# Side-chain swaps in a nanobody against MoaD

The target is MoaD, the molybdopterin converting factor small subunit, from Methanonatronarchaeia.

Target sequence: MVEVKLFATFQKIVDSSELEIEADNIMELLGELDNRYPMLGDRLFVDDELSDNELRDNVMVLKNGKNIEFLDKLDTELDEGDRVAIFPPIAGG

Starting nanobody, numbered sequentially along the chain: QVQLVESGGGVVQTGDSLMLSCTVSGHIDSDDALGWFRQTPRKQREFVAAIVPEYGVEIYGNSVKGRFTVSRDNAKNMVYLRMNSLKPEDTAVYFCAVEDMDVSDKLTEESVLYWGQGTQVTVSS

Predicted complex (target, then binder):
């Protein structure tokens, strides 16, 4: 089980601050979120029928405090007890 | 109750660096953001930078991105703002702040739960 923490308006969609999800990598985890919460999926992925799952610009996904852009991106592996945080685009100002 | 105390302000020259510190006392939710706002006379407080401590997520205002760095020492319960390449436009009172991350995708003064008292930074030409 991987702990998933959702922030800001993503938290409102799932009506919870934390979830537990079984997944072996980030793509599987985000796919499960999309399956359980289609409105969250709409916020996470580019809606393009010709492309695979692709994150929208400035959506942030962190594994244990490190942005997956500095890891293997969507292929980043997950182990039991890992913590994933997901942020919508956050604006300052 | 939570209290925030800033230090490190002062008068510097254009191009200089300066580091601000904020000591946090009291209990803060690990999901809240810790950071900095600034205010010039005549303007509302402007978001500068923040960090979400548990996750290390850093958020910067457009005017300071690439020049300023926010960081935290969890053991000492402190948050820092490293300001590089300072400009006269950076002259302001800088406030440490704790912000609620639960309800908005935008960090503004309305999202602030606790304010510090402010420290003056003055950048001379």
């Amino acid at each position: 089980m991987v702990e998933v923490k959702l922030f800001a308006t993503f938290q409102k969609i799932v009506d919870s601050s934390e979830l537990e999800i079984e997944a072996d990598n980030i793509m599987e985890l985000l796919g499960e979120l999309d399956n359980r919460y289609p409105m969250l999926g709409d916020r996470l992925f580019v809606d393009d029928e010709l492309s695979d799952n692709e994150l929208r610009d400035n959506v942030m996904v962190l594994k244990n405090g490190k942005n997956i852009e500095f890891l293997d991106k969507l292929d980043t592996e997950l182990d039991e007890g890992d913590r994933v945080a997901i942020f919508p685009p956050i604006a300052g100002g | 109750q939570v209290q925030l105390v800033e230090s490190g302000g002062g008068v510097v020259q254009t191009g200089d660096s300066l580091m601000l510190s904020c000591t946090v006392s009291g209990h803060i939710d690990s999901d809240d953001a810790l950071g900095w706002f600034r205010q010039t006379p005549r303007k509302q407080r402007e978001f500068v930078a923040a960090i979400v401590p548990e996750y290390g997520v850093e958020i910067y205002g457009n005017s300071v991105k690439g020049r300023f760095t926010v960081s935290r020492d969890n053991a000492k319960n402190m948050v820092y703002l490293r300001m590089n390449s300072l400009k006269p436009e950076d002259t302001a009172v800088y406030f440490c702040a704790v912000e609620d991350m639960d309800v908005s995708d935008k960090l503004t003064e309305e999202s602030v739960l606790y304010w510090g008292q402010g420290t003056q930074v003055t950048v001379s030409s």

Nothing here is measured in a lab: every structure and every outcome is a computer prediction.

## Round 1: D31L + D105P + K106G

Problem: Binder D31, in CDR1, forms a salt bridge with target K5 and touches F7. In CDR3, D105 pairs with target R43, hydrogen-bonds to T9 and the A91 backbone, and touches P88, while K106 grazes A91. What does D31L + D105P + K106G do?

Solution: It is predicted to be severely damaging, and the starting design stays. No reliable complex emerges. Leucine and proline cannot form salt bridges, and proline lacks a backbone NH, so lost polar bonds are a plausible cause.

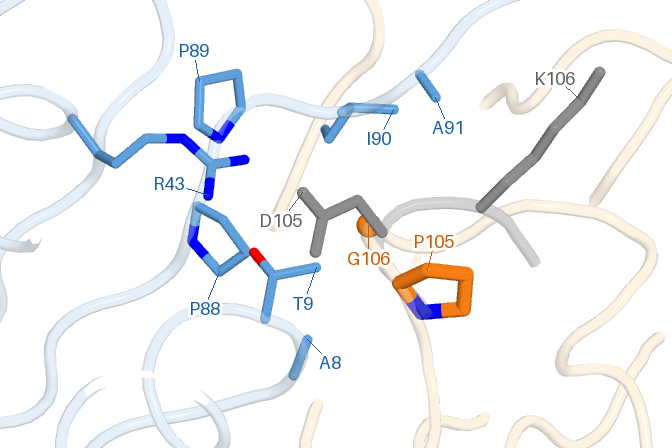
D105P and K106G near target T9, R43 and A91, with old side chains gray, new ones orange and target residues blue. Dashes in these pictures mark polar contacts in a single prediction; the text counts only contacts that most of the models share.

## Round 2: D31Y + S104I

Problem: Binder D31 meets K5 and F7 on a target strand, and S104 in CDR3 brushes target A8. How does D31Y + S104I fare?

Solution: The pair is predicted to impair binding and is dropped. Its placement is uncertain, but tyrosine cannot match aspartate's attraction to K5, which may contribute.

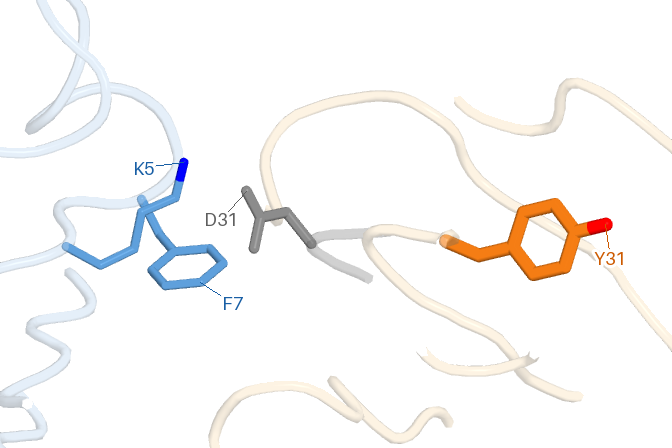
D31Y, overlaid on the earlier pose, near target K5 and F7.

## Round 3: V52I + Y55F + L107Q

Problem: In CDR2, V52 grazes target F87, and Y55 lies against F7, A85 and F87. In CDR3, L107 touches target I90 and makes backbone hydrogen bonds to A91 and G93. What follows from V52I + Y55F + L107Q?

Solution: Predicted binding suffers, so the starting design remains. With no dependable pose, the cause is open. Polar glutamine may suit the greasy I90 poorly, or the tyrosine hydroxyl may matter.

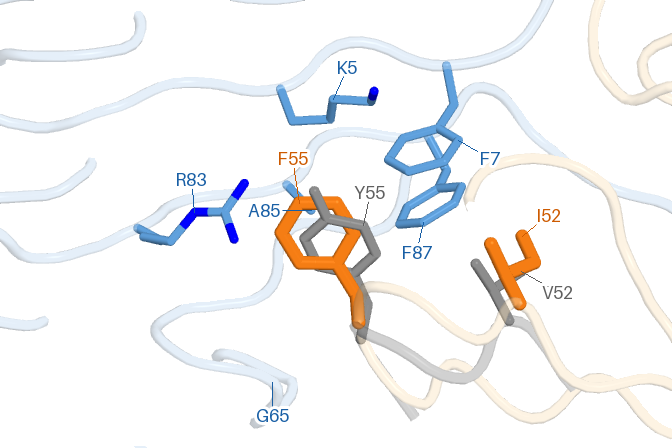
Y55F and V52I near target F7, A85 and F87.

## Round 4: V57L + S104D

Problem: V57 in CDR2 rests on target M60, L62 and F87, and binder S104 skims A8. What is the effect of V57L + S104D?

Solution: This is predicted to be advantageous and becomes the running best. L57 keeps M60 and F87 but leaves L62, D104 lightly touches A8 and T9, and binder I59 reaches A91. Leucine may fit this hydrophobic strand surface better, though neither swap can be credited alone.

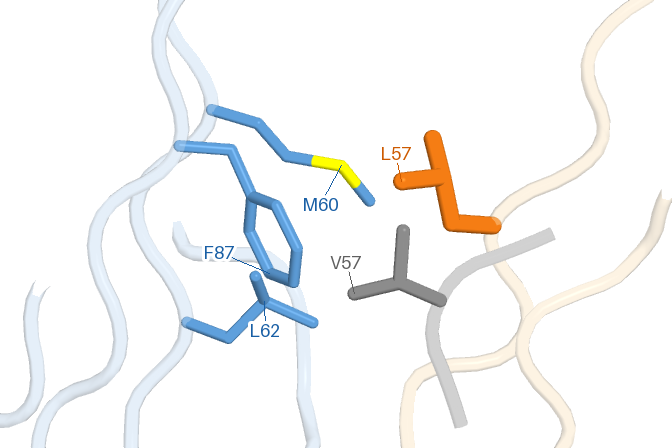
V57L beside target M60, L62 and F87.

## Round 5: D102M + K106Y

Problem: In the running best, CDR3 residue D102 hydrogen-bonds to target Q11, and K106 lies against target G93. How does D102M + K106Y compare?

Solution: Together they are predicted to be damaging, and the round 4 design stays. No trustworthy pose explains why, and the result does not show how either swap behaves separately.

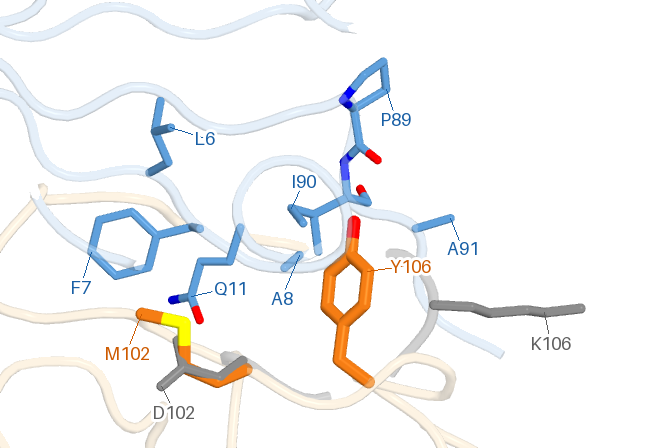
K106Y and D102M, overlaid on the earlier pose, near target F7, Q11 and A91.

## Round 6: L57Y + D105N

Problem: Binder L57 covers target M60 and F87, while D105 bonds to target T9, R43 and A91. What happens with L57Y + D105N?

Solution: The swaps are predicted to impair binding and are discarded. N105 keeps the hydrogen bonds but loses the R43 salt bridge, suggesting that the charge matters. Y57 adds L62 and may also disturb its neighbors: binder Y55 trades L62 and F87 for K5, and I59 leaves I90.

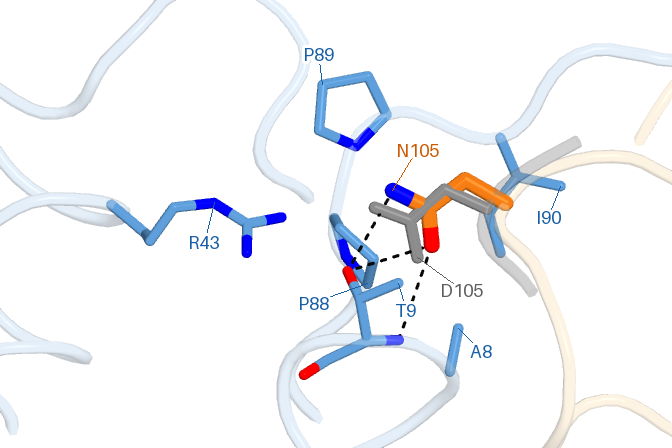
D105N near target T9, R43 and P88.

## Round 7: Y55R + K106N

Problem: Binder Y55 now spans target F7, L62, A85 and F87, and K106 touches G93. Where does Y55R + K106N lead?

Solution: A large loss of binding is predicted, leaving the running best unchanged. The complex is not placed reliably. Arginine likely suits this hydrophobic patch poorly, especially with the target's positive K5 nearby.

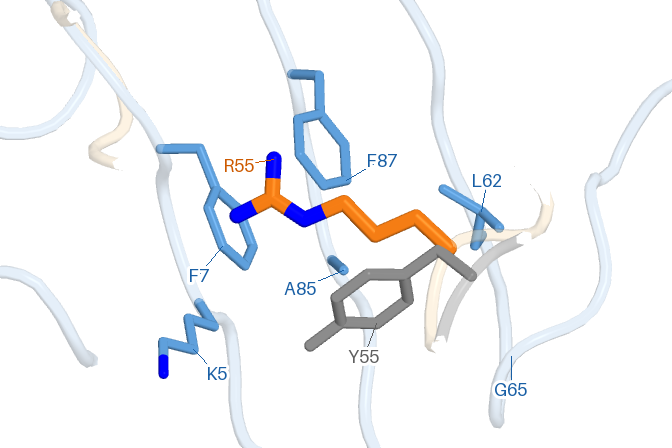
Y55R, overlaid on the earlier pose, near target F7, L62, A85 and F87.

## Round 8: D102N + K106V

Problem: Binder D102 bonds to Q11 on a target helix, and K106 meets G93 at the target's tail. What comes of D102N + K106V?

Solution: This pair is predicted to be highly damaging and is set aside. There is no credible pose to explain it. Valine, branched close to the backbone, might constrain CDR3 awkwardly.

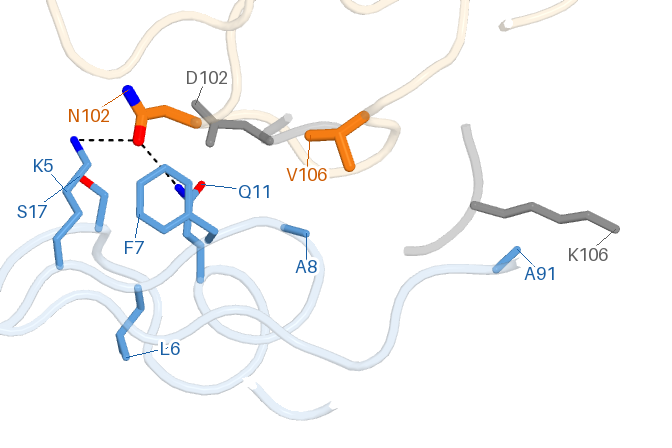
D102N and K106V near target F7, Q11 and A91.

## Round 9: E99I + D102M + V103K

Problem: In CDR3, E99 has no lasting target contact, D102 bonds to target Q11, and V103 hydrogen-bonds through its backbone to target K12. What does E99I + D102M + V103K bring?

Solution: The trio is predicted to improve binding and becomes the running best. M102 gives up the hydrogen bond but lies against F7 and Q11. K103 keeps the backbone bond, and I99 makes no steady contact. Methionine against an aromatic ring is a plausible gain, yet D102M also appears in round 5's loss, so its companions seem to matter.

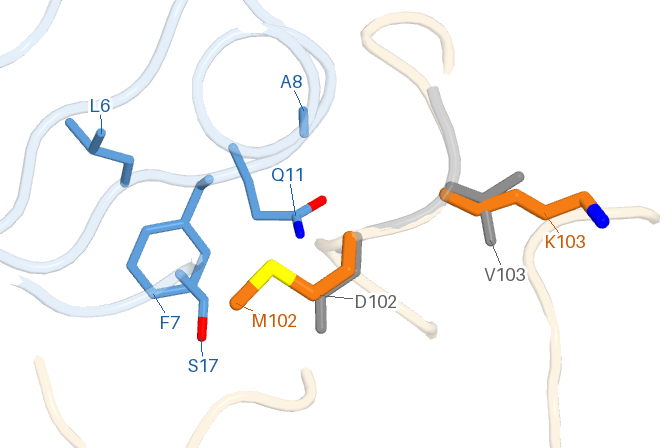
D102M and V103K near target F7, A8 and Q11.

## Round 10: G56D + K106Y

Problem: G56 in CDR2 has no steady partner on the target, and binder K106 touches G93. How does G56D + K106Y turn out?

Solution: Predicted binding improves, and both swaps join the running best. Y106 lies along A91 and G92 and hydrogen-bonds to the G93 backbone, while binder L107 loses its own G93 bond. D56 makes no lasting contact. A flat ring probably suits the exposed backbone of this glycine-rich tail, although round 5 suggests that any benefit depends on the surrounding sequence.

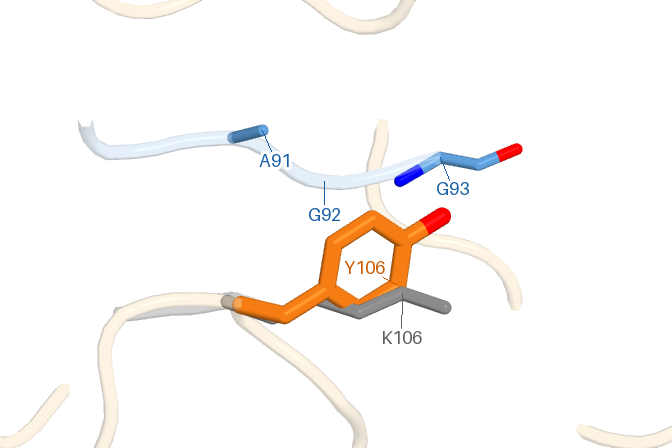
K106Y beside target A91, G92 and G93.

## Round 11: L57N + D104I

Problem: Binder L57 sits on target M60 and F87, and D104 only brushes A8, T9 and I90. What results from L57N + D104I?

Solution: The change is predicted to be severely damaging, so the round 10 design stays. The pose shifts: N57 leaves M60 and F87 for L62 and a hydrogen bond to the G65 backbone, and I104 meets T9 and K12. Binder D31 and Y55 lose F7, and framework F47 loses G92. A small polar residue at 57 probably cannot hold the hydrophobic patch, though I104 may share the blame.

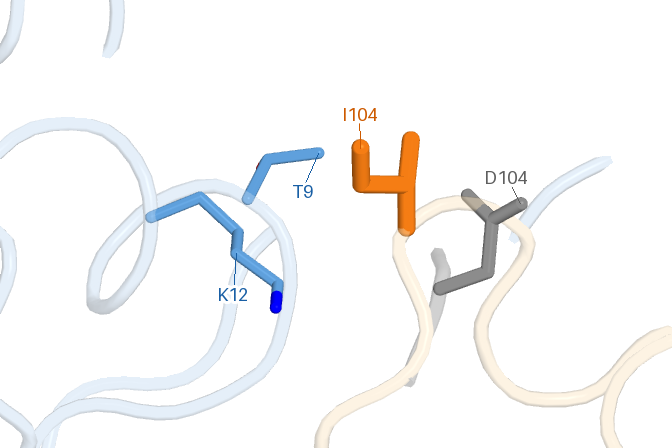
D104I near target T9 and K12.

## Round 12: E54K + M102N + Y106E

Problem: E54 in CDR2 forms a salt bridge with target R83. Binder M102 touches F7, and Y106 lines the tail from A91 to G93. What does E54K + M102N + Y106E do?

Solution: It is predicted to impair binding sharply and is not kept. K54 puts a positive charge beside R83, likely turning attraction into repulsion. N102 trades F7 for hydrogen bonds to Q11 and the A8 backbone, and E106 retains only A91.

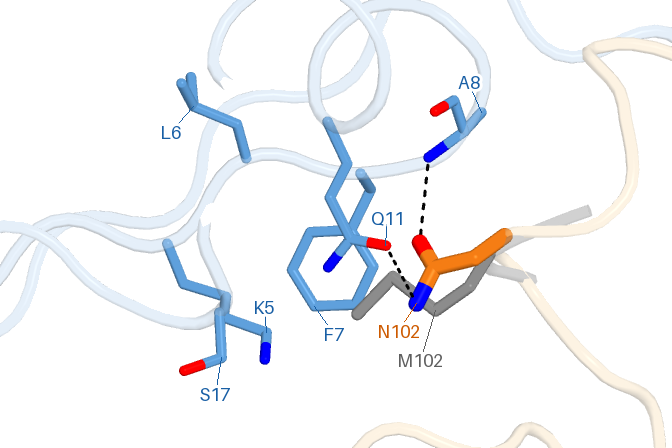
M102N near target F7, A8 and Q11.

## Round 13: L57F + L107I

Problem: Binder L57 contacts target M60 and F87, while L107 touches I90 and bonds to the A91 backbone. How does L57F + L107I compare?

Solution: These swaps are predicted to be tolerated, with little change, and the running best stays. F57 keeps its partners and adds I90. I107 keeps its own and regains the G93 backbone bond. Both sites remain hydrophobic, which may be what counts.

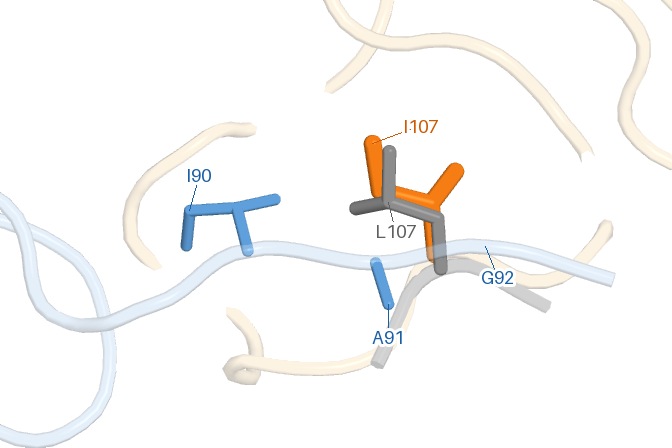
L107I beside target I90, A91 and G92.

## Round 14: D31N + D105G

Problem: Binder D31 pairs with target K5, and D105 pairs with R43 while bonding to T9 and A91. What is the effect of D31N + D105G?

Solution: Predicted binding falls steeply, and the variant is dropped. No reliable pose remains. As in round 1, both acidic side chains are gone, which points to their salt bridges without separating their roles.

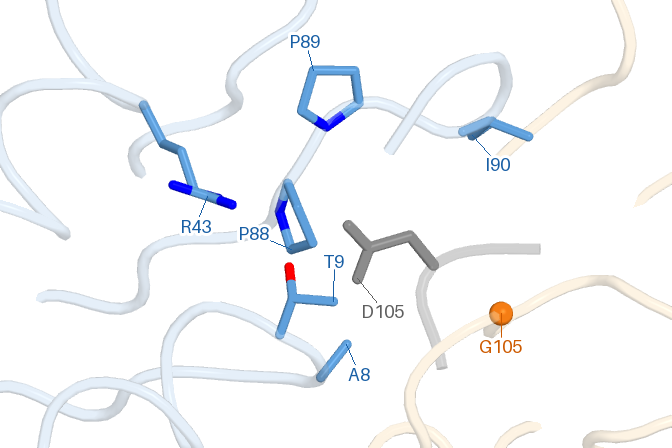
D105G near target T9, R43 and P88.

## Round 15: M102N + Y106K

Problem: Binder M102 rests on target F7, and Y106 runs along A91, G92 and G93. What happens with M102N + Y106K?

Solution: The pair is predicted to be damaging and is not carried forward. N102 touches Q11 and bonds to the A8 backbone, but both it and binder M101 lose F7. K106 touches only G93. The new hydrogen bond apparently does not repay the lost packing.

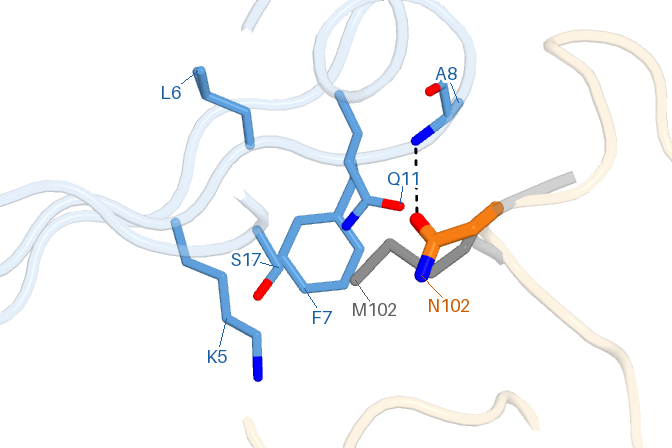
M102N near target F7, A8 and Q11.

## Round 16: M101I + D104E

Problem: In CDR3, M101 touches target F7 and I90 and bonds backbone to backbone with A8, while D104 grazes A8, T9 and I90. How does M101I + D104E fare?

Solution: The swaps are predicted to impair binding greatly, and the running best stands. No dependable pose shows the cause. Branched isoleucine may lack methionine's flexible reach, or the longer glutamate may fit poorly.

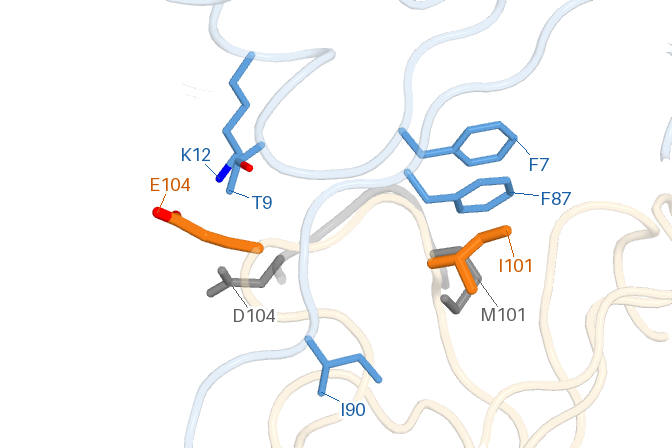
M101I and D104E near target F7, T9 and I90.

## What this target wants from a binder

The overall best is the round 10 design, carrying G56D + V57L + E99I + D102M + V103K + S104D + K106Y. It is predicted to bind far better than the start, with moderate confidence in the modelled interface.

Final sequence: QVQLVESGGGVVQTGDSLMLSCTVSGHIDSDDALGWFRQTPRKQREFVAAIVPEYDLEIYGNSVKGRFTVSRDNAKNMVYLRMNSLKPEDTAVYFCAVIDMMKDDYLTEESVLYWGQGTQVTVSS

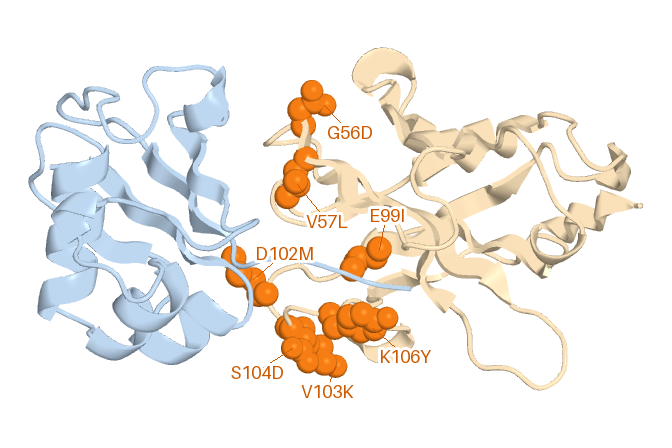
The final complex, with the target pale blue, the binder pale orange and side chains that differ from the start as orange spheres.

The predictions favor acidic binder residues facing the target's positive charges: D31 at K5, E54 at R83 and D105 at R43, with D105 also bonding to T9.

They favor hydrophobic cover for target F7, M60, L62, A85, F87 and I90. That means tyrosine at binder 55, leucine or phenylalanine at 57, and methionine at 101 and, in the final context, 102.

Along the target's tail, they favor leucine or isoleucine at 107 and, again in context, tyrosine at 106, with framework F47 and CDR2 I59 also in contact. Backbone hydrogen bonds from binder 101, 103, 105 and 107 help position CDR3.

The predictions disfavor removing or reversing the acidic charges, and putting strongly polar side chains on the hydrophobic patches. Since every round combines swaps, each positional preference is an inference: D102M and K106Y lose as a pair in round 5, yet both belong to the final design.